# Reading a nanobody interface on a thioredoxin-like protein, one change at a time

The target is a thioredoxin-like protein from Taibaiella, and the binder is a nanobody; residues are numbered sequentially along each chain.

Target sequence: MTRRLAGTIYLLFILLLPFNTGAQVFTDPDKAFAAAAGNNRRVLLVFQGSDWCIPCIRLERQVLSSPRFLQFVQDSLVVLKADFPQRSKIDPALASRYDKLAASFNPEGAFPKILLLSAQQQNLATLAQTGLATEPFIAQIKALLRSYAAKM

Starting nanobody: QVQLVESGGGLVQPGGSLRLSCAASGFTISDVRMGWYRQAPGKQRELVARFFDEDNTEYADSVKGRFTISGDNAKNTVYLQMNSLKPEDTAVYYCNAMIIIYGGGSRRLLYWGQGTQVTVSS

Here is the predicted structure of the unmutated complex.
């Protein structure tokens, strides 16, 4: 009697546990937009130049890689990092997908450029300030998420 | 001011070879990432090869071992040597340059050539 009841509770507990959606920081566009759609999240699209763009490198090191930002992202947002190296190697198939994103969302070629998109790739907003410290950077994103919450 | 002029396309039988040239002006190719892209009818433009220098080159899986990208700094020209050509290599081939402009915010500008047709058929 007690073993069957314990087994049933264990199974229900497993089924009721929130799945960890895993990493919410992606380099693969298809995986990022699929995760966003599956979890009803917005996508933060970050255009980077990892071997030439000094403000991009600073943003990555000081903000995007920080534990505080990663904790914020885990429950709030999908992040897609699209990198455009000058010298470093990148998978040609991935580079082609990044070129398509840039044609749609960064035709002027600004770096860094950070956009809030819907899971369906609608451009909702471009972040006005990309050089902020971690807490003001998060606050900027939270304000945009509130502004576009009714349109989800 | 920036110009890229492709040449060397044509009709070739399967198994044949072609050498594409991309003559650049308005910048020095050694300062810039260069590339070759192709677009077959009804398909999206795809990356074929990228070149910054001999240590920083990349090829699409579909052309590895058959195509070689190289630069001639004296002529300011990038080449694509295309060997063992297949019907699926039929496309318009475009030269591309990624130019970085520093100052008031970094900018990445893409420049494209006019394209040169490569047709592989018997």
């Amino acid at each position: 009697m007690t073993r069957r009841l314990a087994g049933t509770i264990y199974l229900l507990f497993i089924l009721l546990l929130p799945f960890n959606t895993g990493a919410q920081v992606f380099t693969d566009p298809d995986k990022a937009f699929a995760a966003a759609a599956g979890n009803n999240r917005r996508v933060l699209l970050v255009f980077q130049g990892s071997d030439w763009c000094i403000p991009c490198i600073r943003l990555e090191r000081q903000v995007l890689s920080s534990p505080r930002f990663l904790q914020f992202v885990q429950d709030s947002l999908v992040v897609l990092k699209a990198d455009f190296p000058q010298r470093s190697k990148i998978d040609p198939a991935l580079a082609s997908r990044y070129d398509k994103l840039a044609a749609s969302f960064n035709p002027e070629g600004a770096f860094p450029k950070i956009l809030l998109l819907s899971a369906q790739q609608q451009n909702l907003a471009t972040l006005a300030q990309t050089g902020l410290a971690t807490e003001p950077f998060i606050a900027q994103i939270k304000a945009l998420l509130r502004s576009y919450a009714a349109k989800m | 001011q920036v110009q890229l002029v492709e040449s060397g396309g044509g009709l070739v039988q399967p198994g044949g070879s072609l050498r594409l040239s991309c003559a650049a002006s308005g910048f020095t190719i050694s300062d810039v990432r260069m590339g070759w892209y192709r677009q077959a009818p009804g398909k999206q433009r795809e990356l074929v090869a990228r070149f910054f220098d001999e240590d920083n080159t990349e090829y699409a899986d579909s052309v590895k071992g058959r195509f070689t990208i190289s630069g001639d700094n004296a002529k300011n020209t990038v080449y694509l040597q295309m060997n063992s050509l297949k019907p699926e290599d039929t496309a318009v081939y475009y030269c591309n340059a990624m130019i970085i402009i520093y100052g008031g915010g970094s900018r990445r500008l893409l420049y494209w050539g006019q394209g040169t047709q490569v047709t592989v058929s018997s």

Everything below, structures and outcomes alike, is computed rather than measured, so no assay stands behind any of it.

## The CDR3 stretch from 106 to 108

The first candidate carries S106P and R107K, and it is likely a much worse binder than the starting design. In the start, the binder's Ser106 sits in CDR3, where it rests against the target's Trp52 and pairs backbone to backbone with the target's Phe111. Its neighbor Arg107 only grazes Glu108 and Gly109 of the target. With both changes in, the model gives no placement worth trusting, so there are no new contacts to read. Lysine keeps arginine's positive charge, and proline is a rigid swap for serine, but nothing here separates the two. The starting design stays in place.

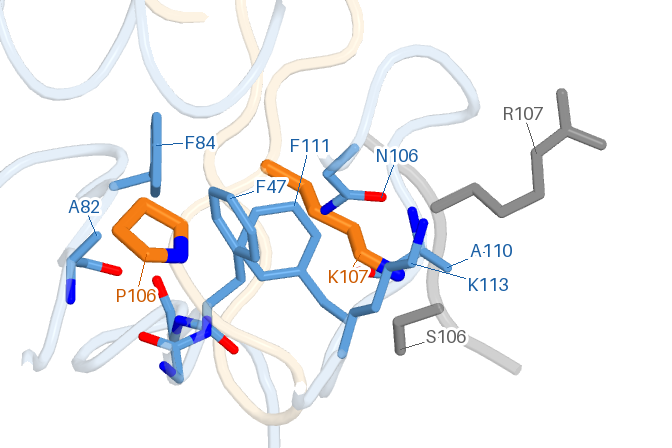
S106P and R107K laid onto the earlier design's pose, with the old side chains in gray, the new ones in orange and target residues including Phe84, Ala110 and Phe111 in blue. Each close-up shows one of several predicted models, with close polar atoms joined by dashes; the description keeps to bonds found in a majority of the models.

Next come E58S, I100V and R108M, made together on the starting design. Predicted affinity for the target: improved. In CDR2, the binder's Glu58 lies against the target's Lys89 and Ile90, and its side chain hydrogen-bonds to the backbone of Ile90; Ser58 keeps only the contact with Lys89. In CDR3, Ile100 touches the target's Trp52 and Gln86, while the smaller Val100 keeps just Trp52. Arg108 is the striking one: it lies against the target's Trp52, Phe84 and Phe111 and also forms a salt bridge with Asp99. Met108 gives up the salt bridge but holds all three aromatic contacts and the backbone pairing with Gly109. A plausible reason for the gain is that an uncharged, greasy side chain suits that aromatic surface better than a charged one, though the three changes arrive together and none can claim the credit. All three carry forward.

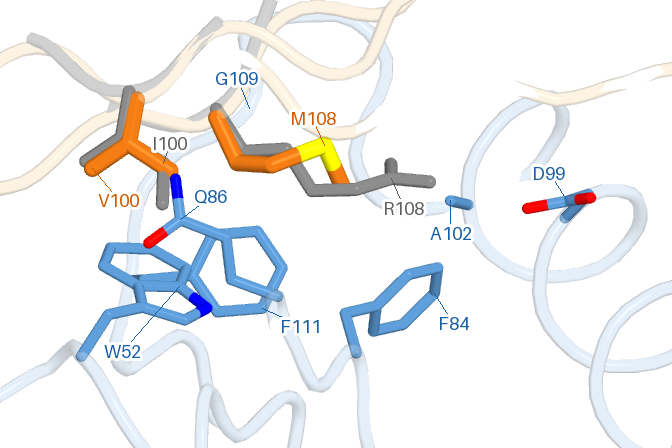
R108M and I100V in close-up, with target residues including Trp52, Phe84, Asp99 and Phe111.

R50M and S106P go onto that design next. Following these changes, the modelled complex shows improved binding. The binder's Arg50, in CDR2, reaches the backbone of the target's Pro85 with a side-chain hydrogen bond and also rests on Ile90; Met50 keeps only Ile90. Ser106 pairs with the backbone of the target's Phe111 and touches its ring. Pro106 preserves that pairing and spreads its contact over Cys53, Pro55 and Phe111. Proline is nonpolar, which probably suits this patch, but R50M could be contributing too. Note that the same S106P sits in the first candidate, beside R107K and with Arg108 still present, and fares badly there, so its value may depend on its surroundings. Both changes stay.

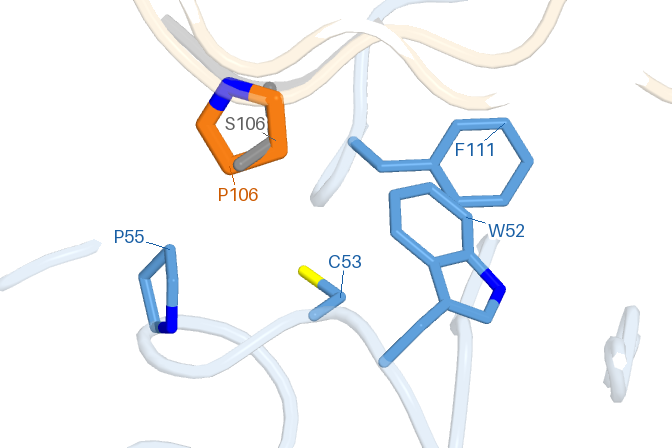
S106P in close-up, with the target's Trp52, Cys53, Pro55 and Phe111.

## The CDR2 edge and the CDR3 tyrosine

Now Y59W, alone. Predicted binding is flat against the best design so far. The binder's Tyr59 sits at the edge of CDR2 and only skims the target's Pro92. Trp59 does the same. Trading one large aromatic for another at so light a contact plausibly leaves little to win or lose. The change is not carried forward.

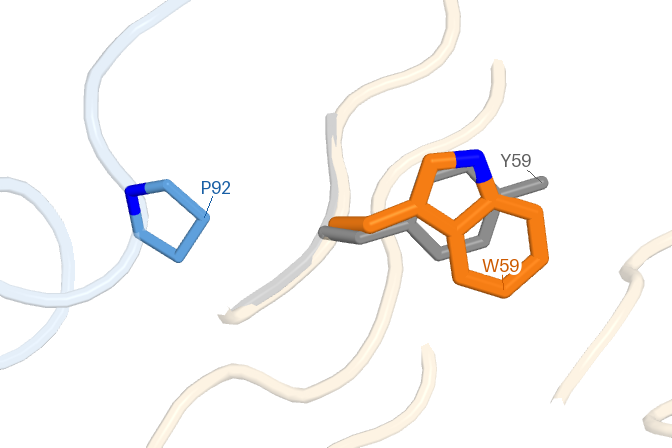
Y59W in close-up, with the target's Pro92.

Adding Y102F to the best design so far should make binding no different. Tyr102, in the binder's CDR3, lies against the target's Trp52 and uses its side chain to hydrogen-bond to that residue's backbone. Phe102 loses the hydroxyl, and with it the hydrogen bond, but keeps the ring on Trp52. The likely reading is that the ring matters more here than the hydroxyl. Tyr102 remains.

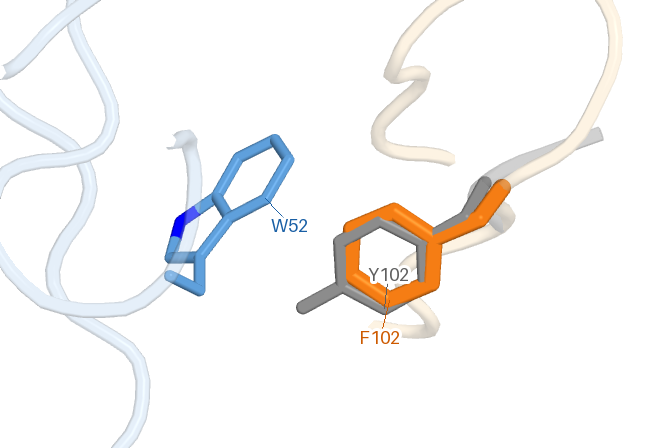
Y102F in close-up, with the target's Trp52.

## Arg33 and its neighbors

R33F and M50I make up the next candidate, and it is likely far worse than the best design so far. The binder's Arg33 is in CDR1, where its side chain hydrogen-bonds to the backbone of the target's Pro85 and lies along Gln86. Met50 rests on the target's Ile90. The variant has no dependable modelled pose, so the contacts of Phe33 and Ile50 are unknown. Phenylalanine cannot make arginine's side-chain hydrogen bond, which may be part of the trouble, but the pair is never split. Arg33 and Met50 stay.

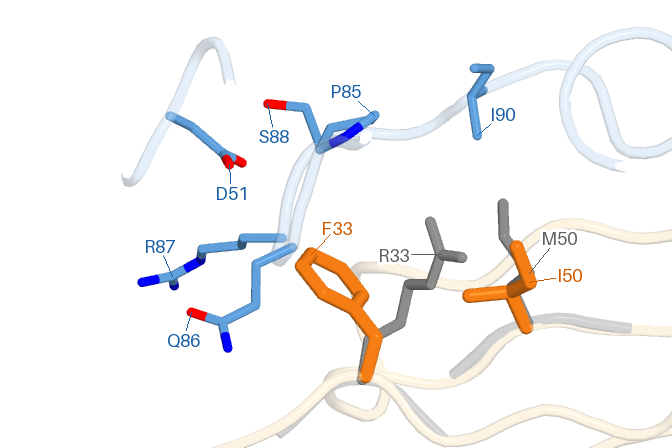
R33F and M50I laid onto the earlier design's pose, with target residues including Pro85, Gln86 and Ile90.

L109P is a single change in CDR3. Predicted affinity for the target: much worsened. The binder's Leu109 barely meets the target's Glu108, so lost side-chain contact does not explain a drop this large. Pro109 cannot be placed with confidence either. Proline restricts the backbone, and a disturbed loop is a reasonable guess, no more than that. Since nothing else is altered, the loss does belong to this change. Leu109 is kept.

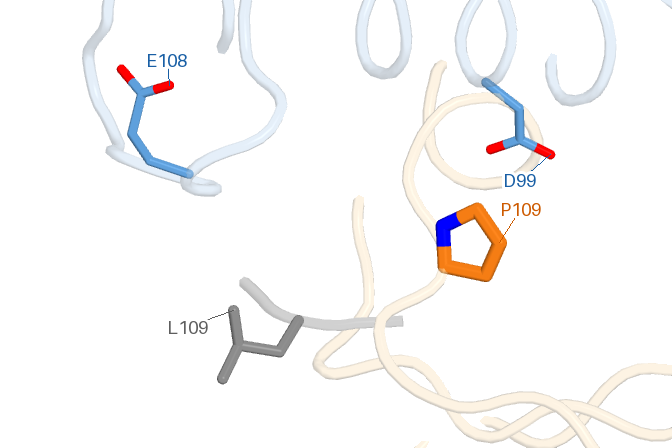
L109P laid onto the earlier design's pose, with the target's Asp99 and Glu108.

The next change is T57N, in CDR2. Following it, the modelled complex shows unchanged binding. Thr57 on the binder just reaches the target's Lys89, and Asn57 just reaches it too. Both are small, polar and uncharged, which fits the flat result. Thr57 stays.

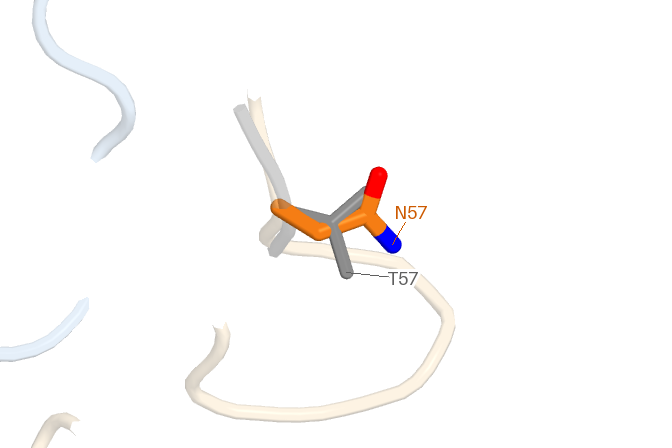
T57N in close-up, where no target residue is close enough to be drawn.

R33Q, Y102S and R107K are tried together. Predicted binding is far down against the best design so far. Before the changes, Arg33 holds the backbone of the target's Pro85 and lies on Gln86, Tyr102 covers Trp52 and hydrogen-bonds to its backbone, and Arg107 hydrogen-bonds through its side chain to the backbone of Glu108 while resting on Gly109. The model offers no reliable view of what replaces them. Serine has no ring to lay on Trp52, a plausible cost given that Y102F keeps the ring and holds level, but any of the three could be to blame. None is kept.

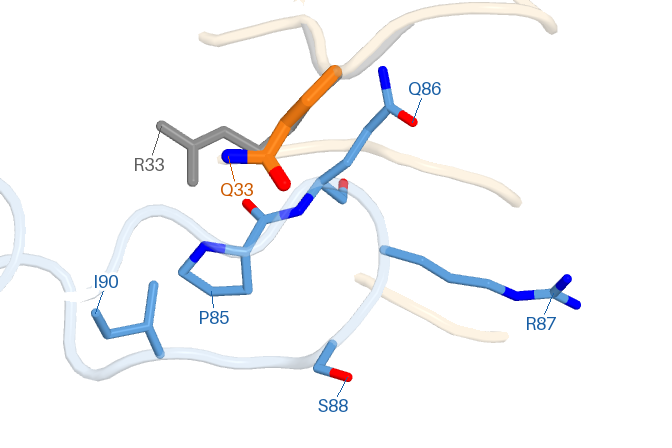
R33Q laid onto the earlier design's pose, with target residues including Pro85, Gln86 and Ile90.

## Around Trp52, Arg87 and Ile90

V100F returns to CDR3 by itself. Adding it to the best design so far should make binding no different. The binder's Val100 sits on the target's Trp52; the larger Phe100 covers Trp52 and reaches Gln86 as well. Elsewhere, Pro106 gains contact with Trp52, but Arg33 and Met98 both come off Gln86, and Tyr102 swaps its hydrogen bond to the backbone of Trp52 for one to Gln86. The gains and losses plausibly cancel. Val100 stays.

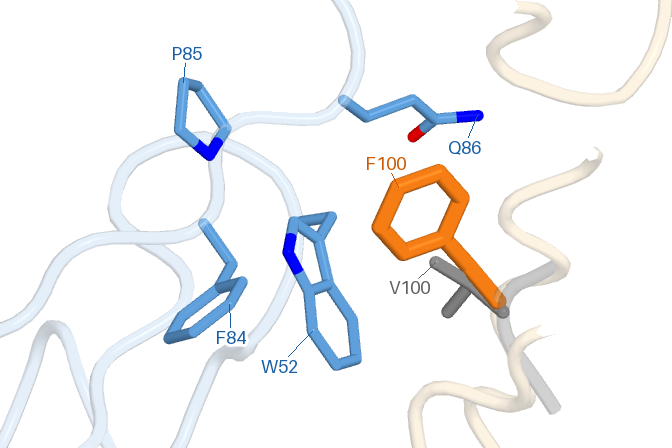
V100F in close-up, with the target's Trp52, Phe84, Pro85 and Gln86.

F52K, D55F and R107S form the next candidate, likely much worse than the best design so far. The binder's Phe52, in CDR2, lies across the target's Gln86 and Arg87. Asp55 lightly meets Lys89, and Arg107 holds the Glu108 backbone and rests on Gly109. Once more the modelled pose is too uncertain to show the new contacts. Lys52 would bring a positive charge toward the target's Arg87, a likely handicap, though the blame cannot be divided among the three. All are dropped.

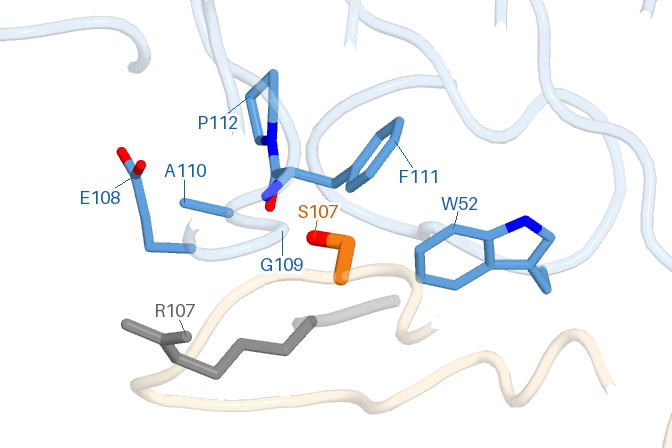
R107S laid onto the earlier design's pose, with target residues including Trp52, Glu108, Gly109 and Phe111.

Then M50P, alone. Predicted affinity for the target: maintained. Met50 rests on the target's Ile90, while Pro50 makes only faint contact with Ile90 and Pro92. The contact Met50 makes with Ile90 therefore seems to contribute little. Met50 stays in the best design so far.

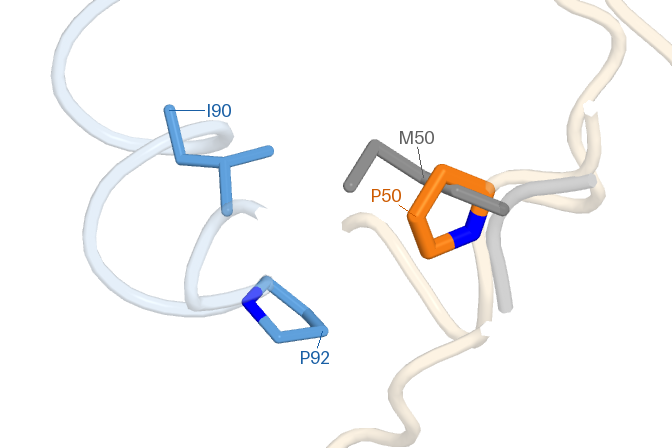
M50P in close-up, with the target's Ile90 and Pro92.

## The side facing Asp99

L110H is another single change in CDR3. Following it, the modelled complex shows improved binding. The binder's Leu110 hardly touches the target's Asp99; His110 hydrogen-bonds to it. A polar side chain that can hydrogen-bond is a natural partner for an acidic residue, and that is the likeliest source of the gain. The surroundings shift as well. Arg33 trades its side-chain hydrogen bond to the Pro85 backbone for one from its own backbone to Gln86. Met98 moves from packing on Gln86 to packing on Phe84, and its backbone now hydrogen-bonds to Gln86. Met50 lets go of Ile90. His110 carries forward.

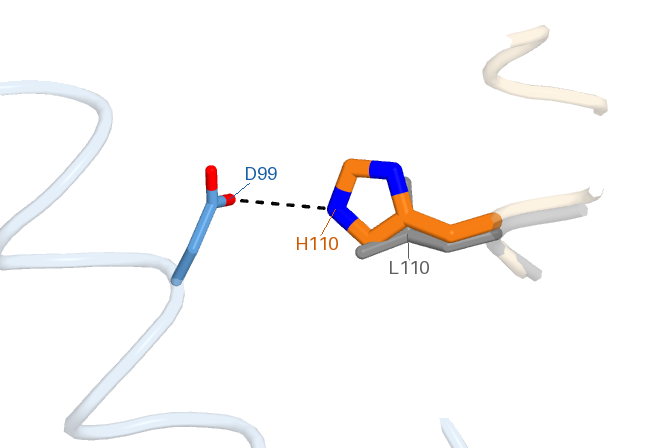
L110H in close-up, with the target's Asp99.

P106S and M108R restore the starting residues at two CDR3 positions, now in the presence of His110. Predicted binding is far down against the best design so far. Ser106 keeps the backbone pairing with the target's Phe111 but sits on Trp52 instead of Pro55. Arg108 still covers Trp52, Phe84 and Phe111, keeps its backbone pairing with Gly109, and adds a hydrogen bond to Gln86. Tyr102 regains its bond to the Trp52 backbone. Against that, the Arg33 backbone loses Gln86, Tyr37 comes off Asp99 and Met98 comes off Phe84. A charge set against aromatic rings may be unfavorable, but the contacts alone do not account for so large a loss, and the two changes are not separated. Pro106 and Met108 remain.

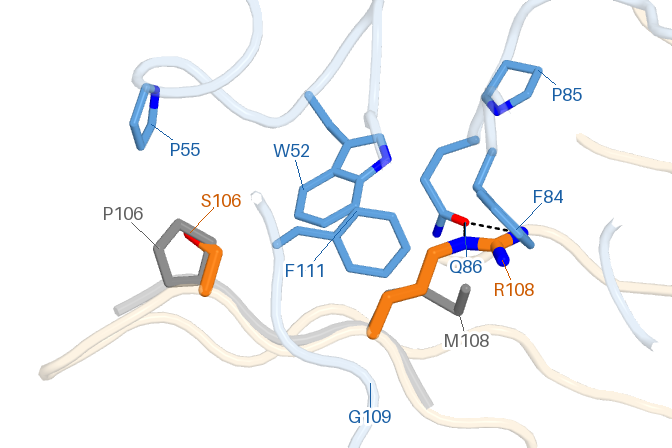
M108R and P106S in close-up, with target residues including Trp52, Pro55, Phe84, Gln86 and Phe111.

Y59D, M108Y and L109G come as a set. Adding them to the best design so far should make binding much weaker. Asp59 skims the target's Pro92 just as Tyr59 does. Tyr108 keeps its backbone pairing with Gly109 and its contact with Phe111, but loses Trp52 and Phe84. Gly109 has no lasting contact with the target, where Leu109 lightly meets Pro107, Glu108 and Gly109. Farther away, the Arg33 backbone loses Gln86, Asn56 comes off Arg87, and Ser58 loses its side-chain hydrogen bond to the Ile90 backbone, while Met50 regains Ile90 and Met98 regains Gln86. The lost cover over Trp52 and Phe84 is a plausible contributor, not a proven one. None of the three is kept.

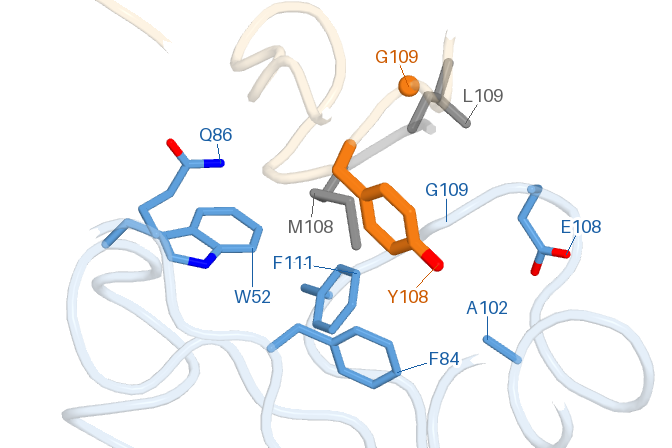
M108Y and L109G in close-up, with target residues including Trp52, Phe84, Glu108 and Phe111.

## The design that comes out ahead

The best overall is the design that adds L110H to E58S, I100V, R108M, R50M and S106P. It is predicted to bind far better than the start, with a confidently modelled interface.

Final nanobody: QVQLVESGGGLVQPGGSLRLSCAASGFTISDVRMGWYRQAPGKQRELVAMFFDEDNTSYADSVKGRFTISGDNAKNTVYLQMNSLKPEDTAVYYCNAMIVIYGGGPRMLHYWGQGTQVTVSS

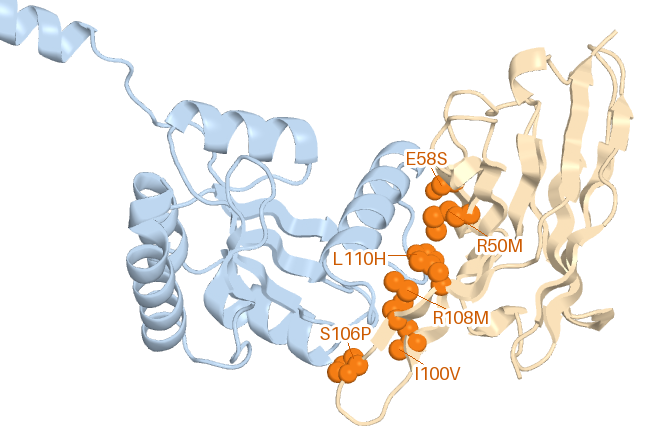
The whole final complex, with the target in pale blue, the binder in pale orange and the side chains that differ from the start as orange spheres.

## What this target wants from a binder

The predictions favor a CDR3 that covers the target's Trp52, Phe84 and Phe111 with uncharged, mostly nonpolar side chains. Met108 does this best among the residues tried; arginine and tyrosine there both appear in weaker designs, always with other changes. Position 100 accepts isoleucine, valine or phenylalanine, so a hydrophobic residue seems to be enough. Position 102 appears to need an aromatic ring more than a hydroxyl. Proline at 106 looks favorable beside Met108, with the caution that it fails in company with R107K.

The clearest single lessons are at 110 and 109. A histidine at 110 that hydrogen-bonds to the target's Asp99 is favored, and proline at 109 is best avoided.

Arg33 and Arg107 look worth keeping for their polar contacts with the target's 85–86 and 108–109 stretches: every candidate that alters either one is predicted to do far worse, though never with that change alone. Phe52, over the target's Gln86 and Arg87, deserves similar caution, and a positive charge there is a poor bet.

The CDR2 edge is more forgiving. T57N, Y59W and M50P all leave the prediction level, so those positions offer room to adjust other properties, but little sign of tighter binding.